The target is a putative nucleotidyltransferase from Cyanophyceae, possibly a single domain of it. Its site combines helix faces, strand residues and loops, including the C-terminal tail.

Target: MSSLILSRQLQQTLKQLKQQLQNTYQDQLVNLILFGSQARGDAEPDSDVDILVILAKDVNPVAEIKHNNPLISGLSLETDQLINCIYLSEKDWHHLKTPLLQNIRKEGIFV

Starting antibody Fv: VH: EVQLQQSGPELVKPGASVKMSCKASGYTSSNDEANWVKQSHGKSLEWIGRINILIDDTFYNQKFKGKATLTVDKSSRTAHMELRSLTSADSALYFCVRPGGGDSHAFEYWGQGTTVTVSS VL: DILLTQSPAILSVSPGERVSFSCRASQSYTYNAHWYQQRTNGSPRLVIKYVSELESGIPSRFSGSGSGTDFTLSINSVESEDIADYYCQQSSLAPTTFGGGTKLEIK

Backbone model:
């Protein structure tokens, strides 16, 4: 949905998230992709903000979640939104054909 | 079906600034990032930077920080690039480019280019 | 920055011949190599993305290969419409960079 208009509040949350992840990963941060109900435009007031983080390195998902937990928890509290990030290497983004990733390719919004 | 329409050519004096625009028509992909590329006389291509039109977030090639400023008009979804303190080295063809859906930095869509000529 | 070196600067071949364009990187990257065609007075046009994926609308005579620091674009039977400049691009490490180009000429 190329013309989807996100709320100004969500836009600010995404901008803050991107800035903080850029500080953490610098040139390794490839893309952030918003997915799930927020990207489809059918989110309810308490819907999660689901983010795929694509990195220019090999990714151990457990390690990336632990590394970013203070940032994600802090931002979630600050914005009163539940932010969920999943982490993937750029190589895996292009090669893996799981149902989740195919849905993100269809419906995701690059941030 | 996506087409990128850039503003017309600019003839400017050294030291001046120029601002050019890029507007998409047709269905855009989920990738809402406008990229800019400089093509110099030797036909070399240099990436200048990108701006996410949705969240107004920028990322610049370090070489062009201080020279280029990327902005967006969110209401019209038009991307702009301003070049400041122009010299003859800035005379070039400037492209607005965008990736295809599902891609990052593989530039499927190219505008027609805006020629900037800096002359005394 | 990853420096991309394209060689030779000019390829001159007869119609129907196979031609290969070389792109060599200053450091390794494996997946994010892309190729563009630019005809005289035209804008660049994406031909191959991610090393070997043929872009929609590009003739099947075009192909791509490579890994590490060495990447190749090939045309297996050159036609007159293929006369253009060809550029490689890496998008593995910011800033994304382009090679200096190789001009294809027909004898």
């Amino acid at each position: 949905m190329s013309s989807l208009i996100l709320s100004r509040q969500l836009q600010q949350t995404l901008k803050q998230l991107k800035q903080q992840l850029q500080n953490t990963y610098q040139d390794q941060l490839v893309n952030l992709i918003l997915f799930g109900s927020q990207a489809r435009g059918d989110a309810e007031p308490d819907s999660d903000v689901d983010i795929l983080v694509i990195l220019a390195k090999d990714v151990n998902p457990v390690a990336e979640i632990k590394h970013n937990n203070p940032l994600i928890s802090g931002l979630s509290l600050e914005t009163d939104q539940l932010i969920n990030c999943i982490y993937l290497s750029e190589k895996d983004w292009h090669h893996l054909k799981t149902p989740l990733l195919q849905n993100i390719r269809k419906e995701g919004i690059f941030v | 079906e996506v087409q990128l329409q850039q503003s017309g050519p600019e003839l400017v004096k050294p030291g001046a600034s120029v601002k050019m625009s890029c507007k998409a028509s047709g269905y855009t992909s989920s990738n809402d990032e406008a990229n800019w590329v400089k093509q110099s006389h030797g036909k070399s291509l240099e990436w200048i930077g990108r701006i996410n039109i949705l969240i107004d977030d920028t990322f610049y090639n370090q070489k062009f920080k201080g020279k280029a400023t990327l902005t967006v008009d969110k209401s019209s979804r038009t991307a702009h690039m301003e070049l400041r303190s122009l010299t003859s080295a800035d005379s070039a063809l400037y492209f607005c480019v965008r990736p295809g859906g599902g891609d990052s930095h593989a530039f499927e869509y190219w505008g027609q280019g805006t020629t900037v000529t800096v002359s005394s | 920055d990853i420096l991309l070196t394209q060689s030779p600067a000019i390829l001159s071949v007869s119609p129907g011949e196979r031609v290969s364009f070389s792109c060599r990187a200053s450091q390794s990257y494996t997946y994010n190599a892309h190729w563009y065609q630019q005809r005289t007075n035209g804008s660049p046009r994406l031909v191959i993305k991610y090393v070997s994926e043929l872009e929609s609308g590009i003739p099947s005579r075009f192909s791509g290969s490579g890994s590490g620091t060495d990447f190749t674009l090939s045309i297996n039977s050159v036609e007159s419409e293929d006369i253009a400049d060809y550029y490689c691009q890496q998008s593995s490490l910011a800033p994304t960079t382009f090679g200096g180009g190789t001009k294809l000429e027909i004898k």

Heavy-chain and light-chain residues carry the prefixes H: and L:, target residues carry none, and numbering is sequential along each chain. All structures and binding effects here are computed, not measured. Each candidate is compared with the template, the best design so far, which is initially the starting Fv.

## Candidate 1: CDR-H3 and CDR-L1

Q: Is H:S104P + L:Y31P predicted to weaken or strengthen association with the target?

A: Weaken it greatly. In the template, H:S104 hydrogen-bonds to N31 and L:Y31 packs against H95. Proline lacks their hydroxyls and constrains the backbone, but the variant has no reliable pose to show what matters.

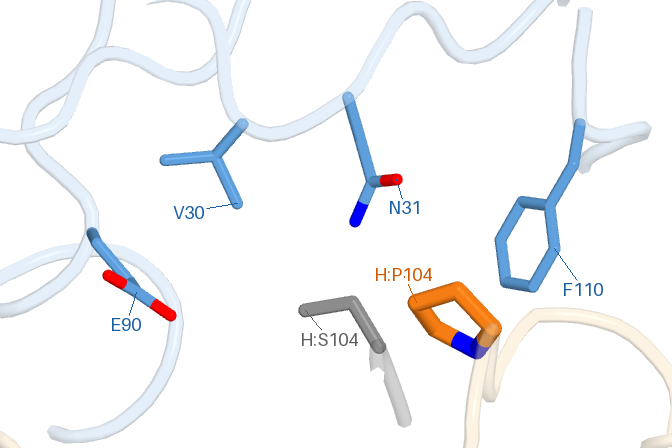
H:S104P near target V30, N31, E90 and F110, with the old side chain gray, the new one orange and the target's residues blue. Throughout, dashed lines are the polar contacts of just the one model drawn; the text goes by what most predictions agree on, which may be fewer bonds.

## Candidate 2: CDR-H3 and CDR-L1

Q: Is predicted binding gained or reduced with H:D103L + L:Y31A?

A: Sharply reduced. H:D103, which only grazes F110, loses its charge, and alanine removes the ring that meets H95. The model cannot place this variant confidently, so the cause remains open.

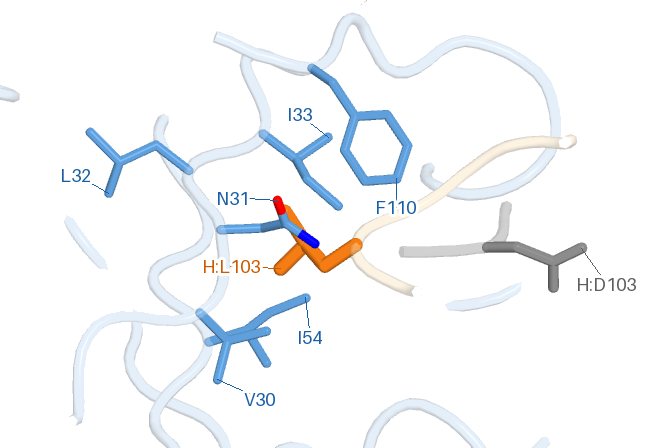
H:D103L laid onto the template's pose, near target V30, N31, I33 and F110.

## Candidate 3: CDR-H1

Q: Which label fits the prediction for H:S30F + H:N31M: beneficial, detrimental or neutral?

A: Detrimental. H:S30 hydrogen-bonds to the backbones of G108 and F110, while H:N31 rests on F110. Larger hydrophobic residues may suit this exposed backbone poorly, though no dependable pose confirms it.

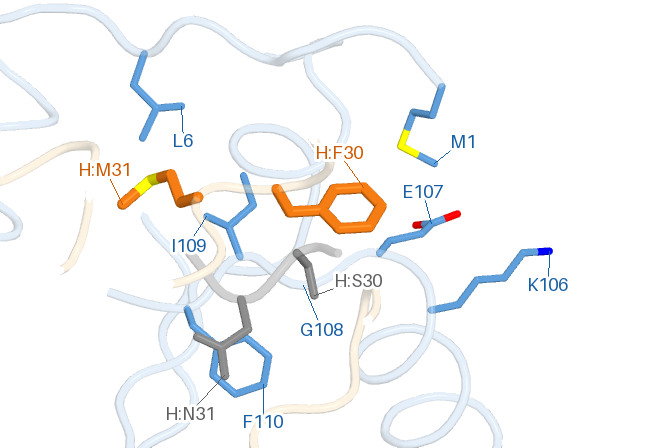
H:S30F + H:N31M beside target G108, I109 and F110.

## Candidate 4: CDR-H1

Q: Does H:S30N weaken or strengthen the modelled association?

A: Strengthens it. Asparagine keeps serine's hydrogen bonding to the G108 and F110 backbones and adds packing on F110, probably because it reaches further while staying polar. Elsewhere, H:F59 gains contact with Q22 and H:E33 loses its salt bridge to K18. This becomes the template.

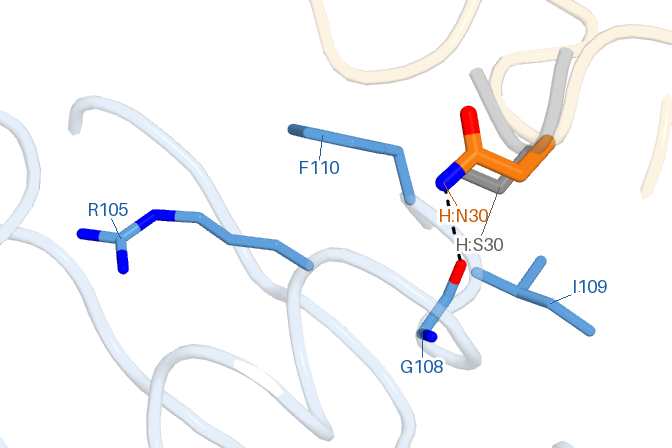
H:S30N beside target R105, G108, I109 and F110.

## Candidate 5: CDR-H1 and CDR-H2

Q: Is binding expected to rise or fall with H:N31D + H:D56L?

A: Fall steeply. The substitutions put a charge where H:N31 meets the F110 ring and remove one from H:D56, whose backbone hydrogen-bonds to K15. Either could be costly, but the pose is too uncertain to tell.

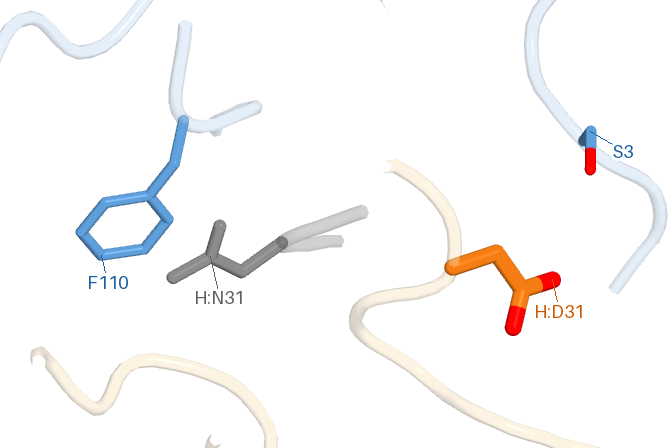
H:N31D laid onto the template's pose, near target S3 and F110.

## Candidate 6: CDR-H2 and CDR-L3

Q: Is H:I55E + L:S92F predicted to be beneficial, detrimental or neutral?

A: Strongly detrimental. H:I55 nestles against Q11, L14, K15 and V111, whereas L:S92 merely brushes A56 and E90. Burying glutamate in isoleucine's place is a plausible penalty, although no trustworthy pose emerges and phenylalanine may contribute.

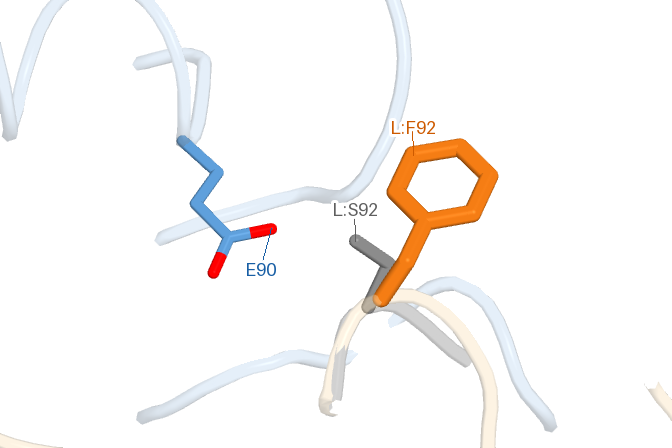
L:S92F laid onto the template's pose, near target E90.

## Candidate 7: CDR-H2 and CDR-L2

Q: Does H:F59V + L:Y50F weaken or strengthen the computed association?

A: Weakens it. L:F50 still packs on H94 without the hydroxyl, but the shorter H:V59 no longer reaches Q22. Packing also disappears between H:N52 and V111 and between H:D57 and K18. These losses suggest a loosened CDR-H2, though neither substitution is isolated.

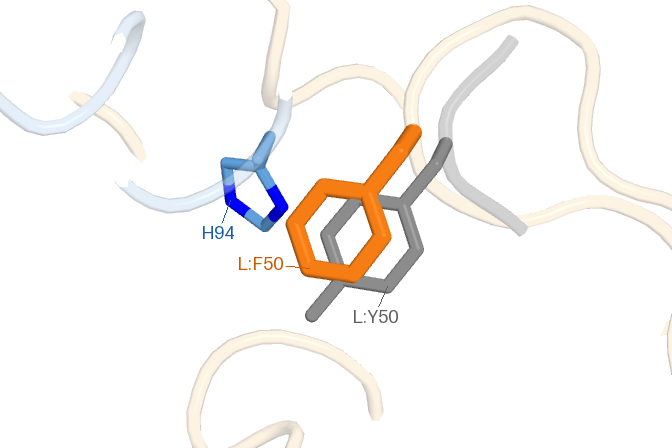
L:Y50F against target H94.

## Candidate 8: CDR-L1 and CDR-L2

Q: Is predicted binding gained or reduced with L:Y31T + L:Y50F?

A: Greatly reduced. L:F50 again retains H94, but threonine loses the packing of L:Y31 on K91 and H95, and H:S104 slips off F110. Every replacement of L:Y31 so far accompanies a large decline, suggesting that its ring matters, though each comes with another substitution.

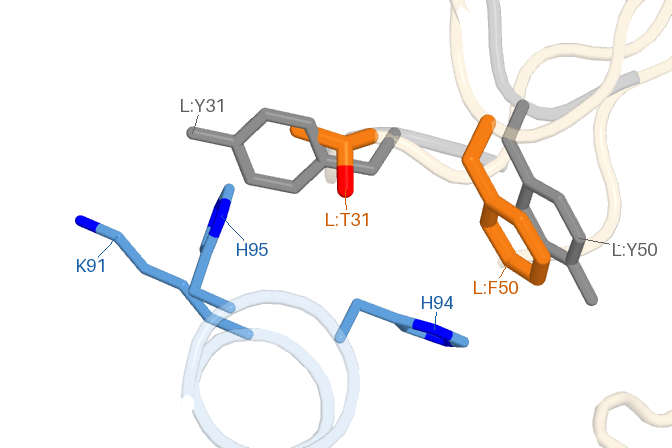
L:Y31T + L:Y50F near target K91, H94 and H95.

## Candidate 9: CDR-H1 and CDR-H3

Q: Choose one label for the modelled effect of H:N30V + H:H105S: beneficial, detrimental or neutral.

A: Detrimental. Valine, with no polar side-chain group, only skims the tail where H:N30 was hydrogen-bonded. Position H:105 trades faint contact with V30 and N31 for faint contact with E90. The pose shifts, restoring the H:E33 salt bridge to K18 but costing CDR-H2 contacts with L14 and K15. Losing the tail anchor is a likely contributor.

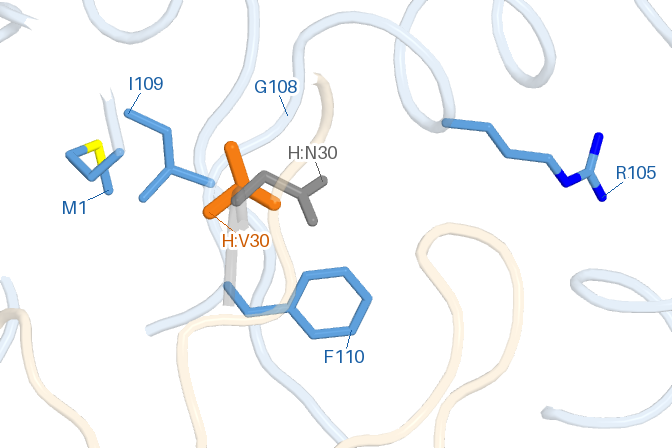
H:N30V beside target G108, I109 and F110.

## Candidate 10: CDR-H3 and CDR-L3

Q: Is H:S104Y + L:A94V expected to weaken or strengthen association?

A: Weaken it. Tyrosine packs on N31, W93 and F110 but gives up serine's hydrogen bond to N31. L:V94 loses alanine's slight touch on D27. The added aromatic surface apparently fails to offset the pair's costs.

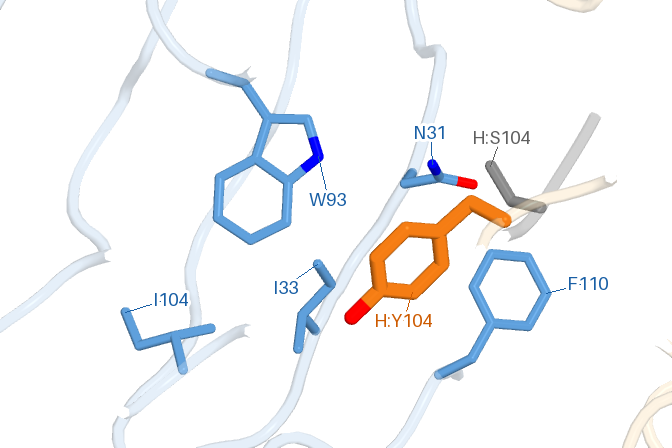
H:S104Y among target N31, I33, W93 and F110.

## Candidate 11: CDR-H1 and CDR-H3

Q: Is computed binding gained or reduced with H:N31L + H:S104W?

A: Heavily reduced. Both original residues touch F110, and H:S104 also hydrogen-bonds to N31. Enlarging them together may crowd this area, but without a credible pose that is conjecture.

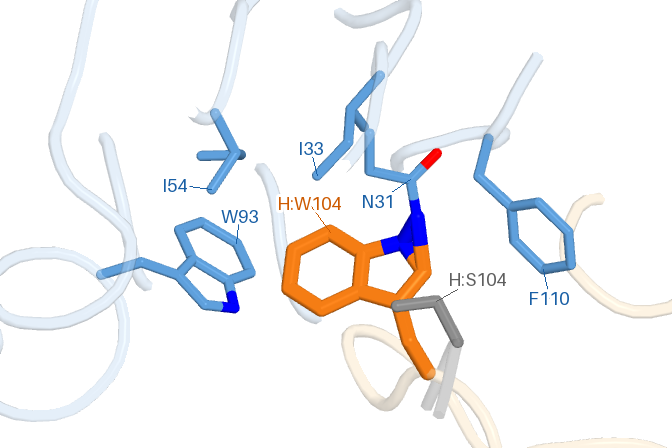
H:S104W near target N31, I33, W93 and F110.

## Candidate 12: CDR-H3

Q: Is H:G102L predicted to be beneficial, detrimental or neutral?

A: Detrimental. Glycine hardly meets F110, while leucine packs on W93, R105, G108 and F110. H:N30 gains packing on G108 and L:E53 hydrogen-bonds to H94, yet H:N30 and H:S104 both stop packing on F110. Leucine may displace its neighbours in this template, though the contacts do not fully explain the decline.

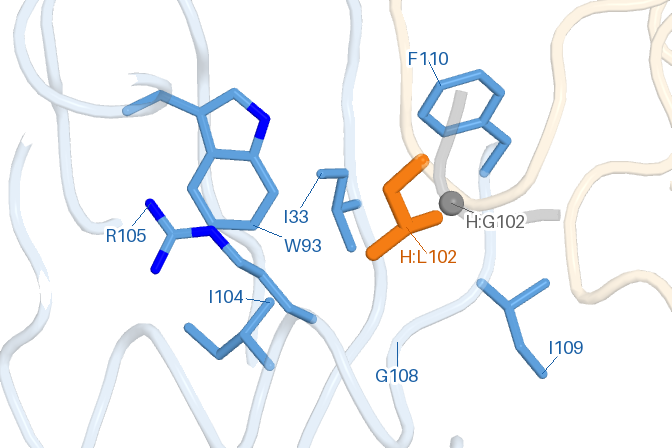
H:G102L among target W93, R105, G108 and F110.

## Candidate 13: CDR-H1 and CDR-L3

Q: Does H:A34V + L:S92R weaken or strengthen the predicted association?

A: Strengthens it. Where serine only brushed A56 and E90, the long arginine hydrogen-bonds to the D27 backbone, and L:L93 packs on D27 again. CDR-H2 loses packing on V111 and Q22, but also a potentially repulsive approach of H:R50 to K18. Position H:34 makes no lasting target contact either way, though valine could help indirectly. Both substitutions join the template.

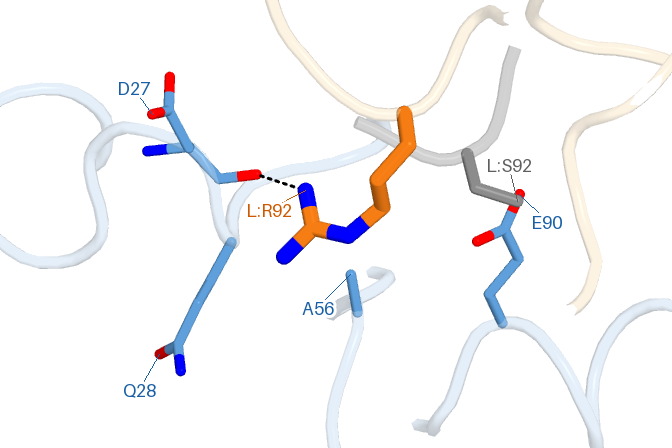
L:S92R near target D27, Q28, A56 and E90.

## Candidate 14: CDR-H1 and CDR-H3

Q: Is modelled binding gained or reduced with H:D32P + H:H105R?

A: Neither; it is essentially unchanged. Proline packs on I109 and F110, where aspartate only grazed S2 and S3. Arginine replaces histidine's hydrogen bond to the V30 backbone with packing, and L:Y31 loses contact with E90. Gains and losses may cancel, and the template stays.

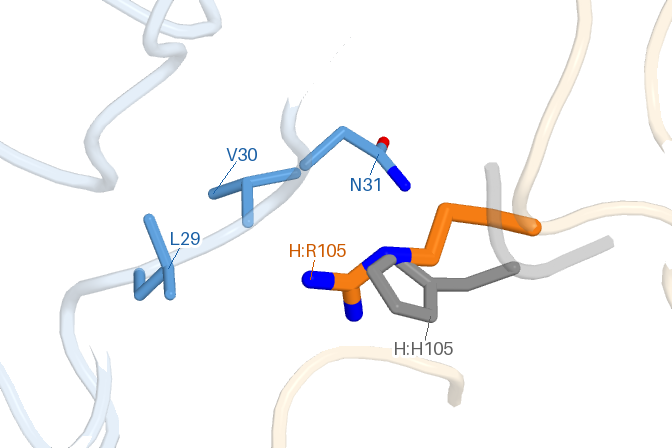
H:H105R beside target L29, V30 and N31.

## Candidate 15: CDR-H3 and CDR-L3

Q: Which label fits the prediction for H:H105N + L:L93N: beneficial, detrimental or neutral?

A: Detrimental. H:N105 hydrogen-bonds to E90 instead of V30, and L:Y31 gains packing on K91. However, L:N93 abandons leucine's packing on D27, and the L:R92 hydrogen bond goes too. Leucine may help hold CDR-L3 against that loop.

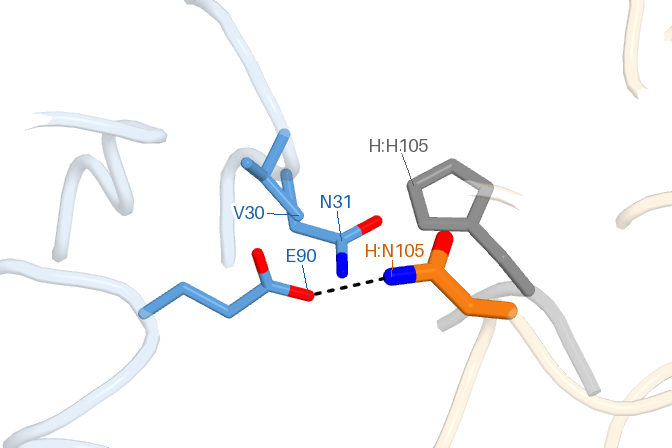
H:H105N near target V30, N31 and E90.

## Candidate 16: CDR-L3

Q: Does L:R92H + L:L93Y weaken or strengthen the computed association?

A: Weakens it markedly. The shorter histidine packs on A56 instead of bonding to D27, and tyrosine scarcely reaches D27. L:Y31 regains H95, but H:R50 again approaches the like-charged K18. As with candidate 15, releasing D27 plausibly contributes.

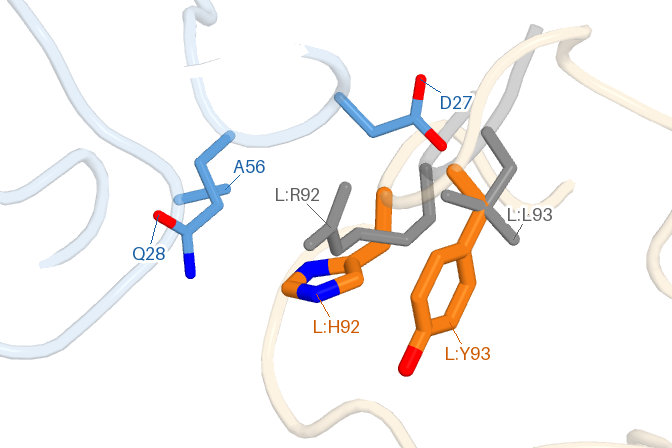
L:R92H + L:L93Y near target D27, Q28 and A56.

## Candidate 17: CDR-H2 and CDR-H3

Q: Is predicted binding gained or reduced with H:D56E + H:G102L?

A: Gained. Leucine packs against I33, W93, R105, G108, I109 and F110, and its backbone hydrogen-bonds to N31, where glycine's bonded to W93. H:E56 gives up aspartate's backbone bond to K15. H:E33 takes up packing on F110 as H:N30 loses it, and hydrogen bonds from H:S104 to N31 and H:H105 to V30 disappear.

Leucine sits more extensively in this largely hydrophobic patch than in candidate 12, where it was unfavorable alone. The difference could come from H:D56E or the updated template, so leucine cannot take sole credit. Both substitutions are carried forward.

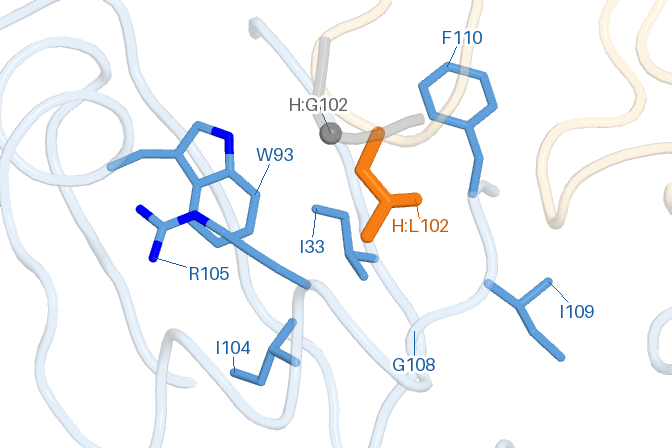
H:G102L among target I33, W93, R105, G108, I109 and F110.

## Candidate 18: CDR-H3

Q: Is H:S104P expected to be beneficial, detrimental or neutral?

A: Neutral. Serine now only brushes N31 and F110, so there is little to lose. Proline packs on F110, while H:N30 loses packing on G108. This tolerance hints that L:Y31P drove candidate 1's decline, although the template has since changed. The substitution is not kept.

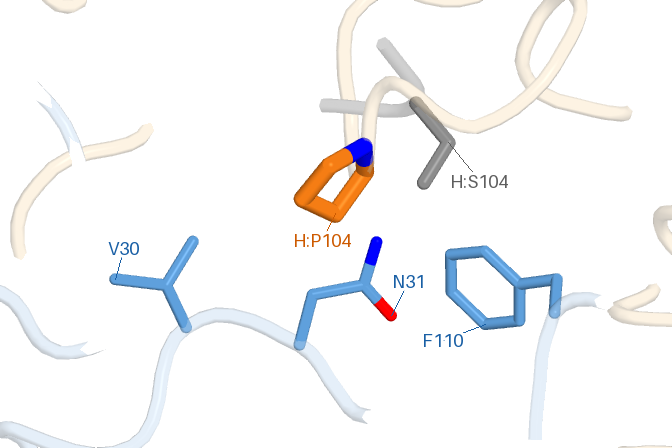
H:S104P near target V30, N31 and F110.

## The resulting design

Candidate 17 is the best overall, carrying H:S30N + H:A34V + H:D56E + H:G102L + L:S92R. Its interface is confidently modelled, and it is predicted to bind far better than the starting Fv.

Final Fv: VH: EVQLQQSGPELVKPGASVKMSCKASGYTSNNDEVNWVKQSHGKSLEWIGRINILIEDTFYNQKFKGKATLTVDKSSRTAHMELRSLTSADSALYFCVRPGGLDSHAFEYWGQGTTVTVSS VL: DILLTQSPAILSVSPGERVSFSCRASQSYTYNAHWYQQRTNGSPRLVIKYVSELESGIPSRFSGSGSGTDFTLSINSVESEDIADYYCQQSRLAPTTFGGGTKLEIK

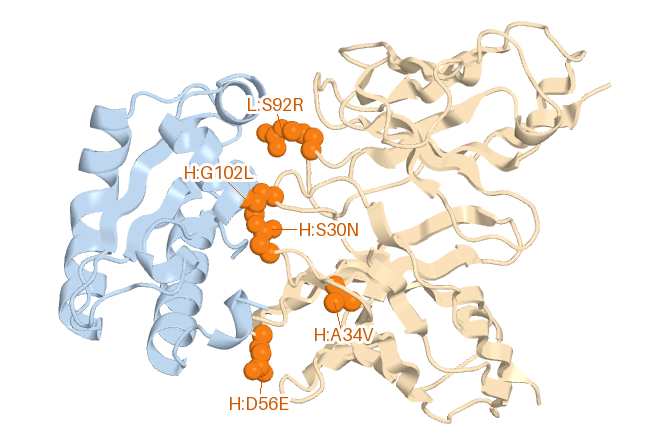
The whole final complex, with the target pale blue, the binder pale orange and side chains that differ from the start as orange spheres.

## What the target wants

At the target's tail, the predictions favor a compact polar residue at H:30, preferably asparagine, bonding to the backbones of G108 and F110. H:N31 and H:E33 pack on F110, and leucine at H:102 fills the patch between I33, W93 and the tail, although its value depends on context.

Along the N-terminal helix, the preferred design keeps aliphatic H:L54 and H:I55 against Q11 and its neighbours, with acidic H:D57 paired to K18. On the light chain, a long hydrogen-bond donor at L:92 and leucine at L:93 hold the D27 loop, while L:N32 bonds to E90 and the L:Y50 ring meets H94. Tyrosine at L:31 also appears worth keeping, despite having no steady contact in the final model.

The predictions discourage hydrophobic residues at H:30, replacing H:N31, a charge at H:55, large aromatics at H:104 and changes that release D27. These cautions come from paired substitutions, so each is an inference. Added packing alone does not guarantee better predicted binding, particularly when neighbouring contacts are lost.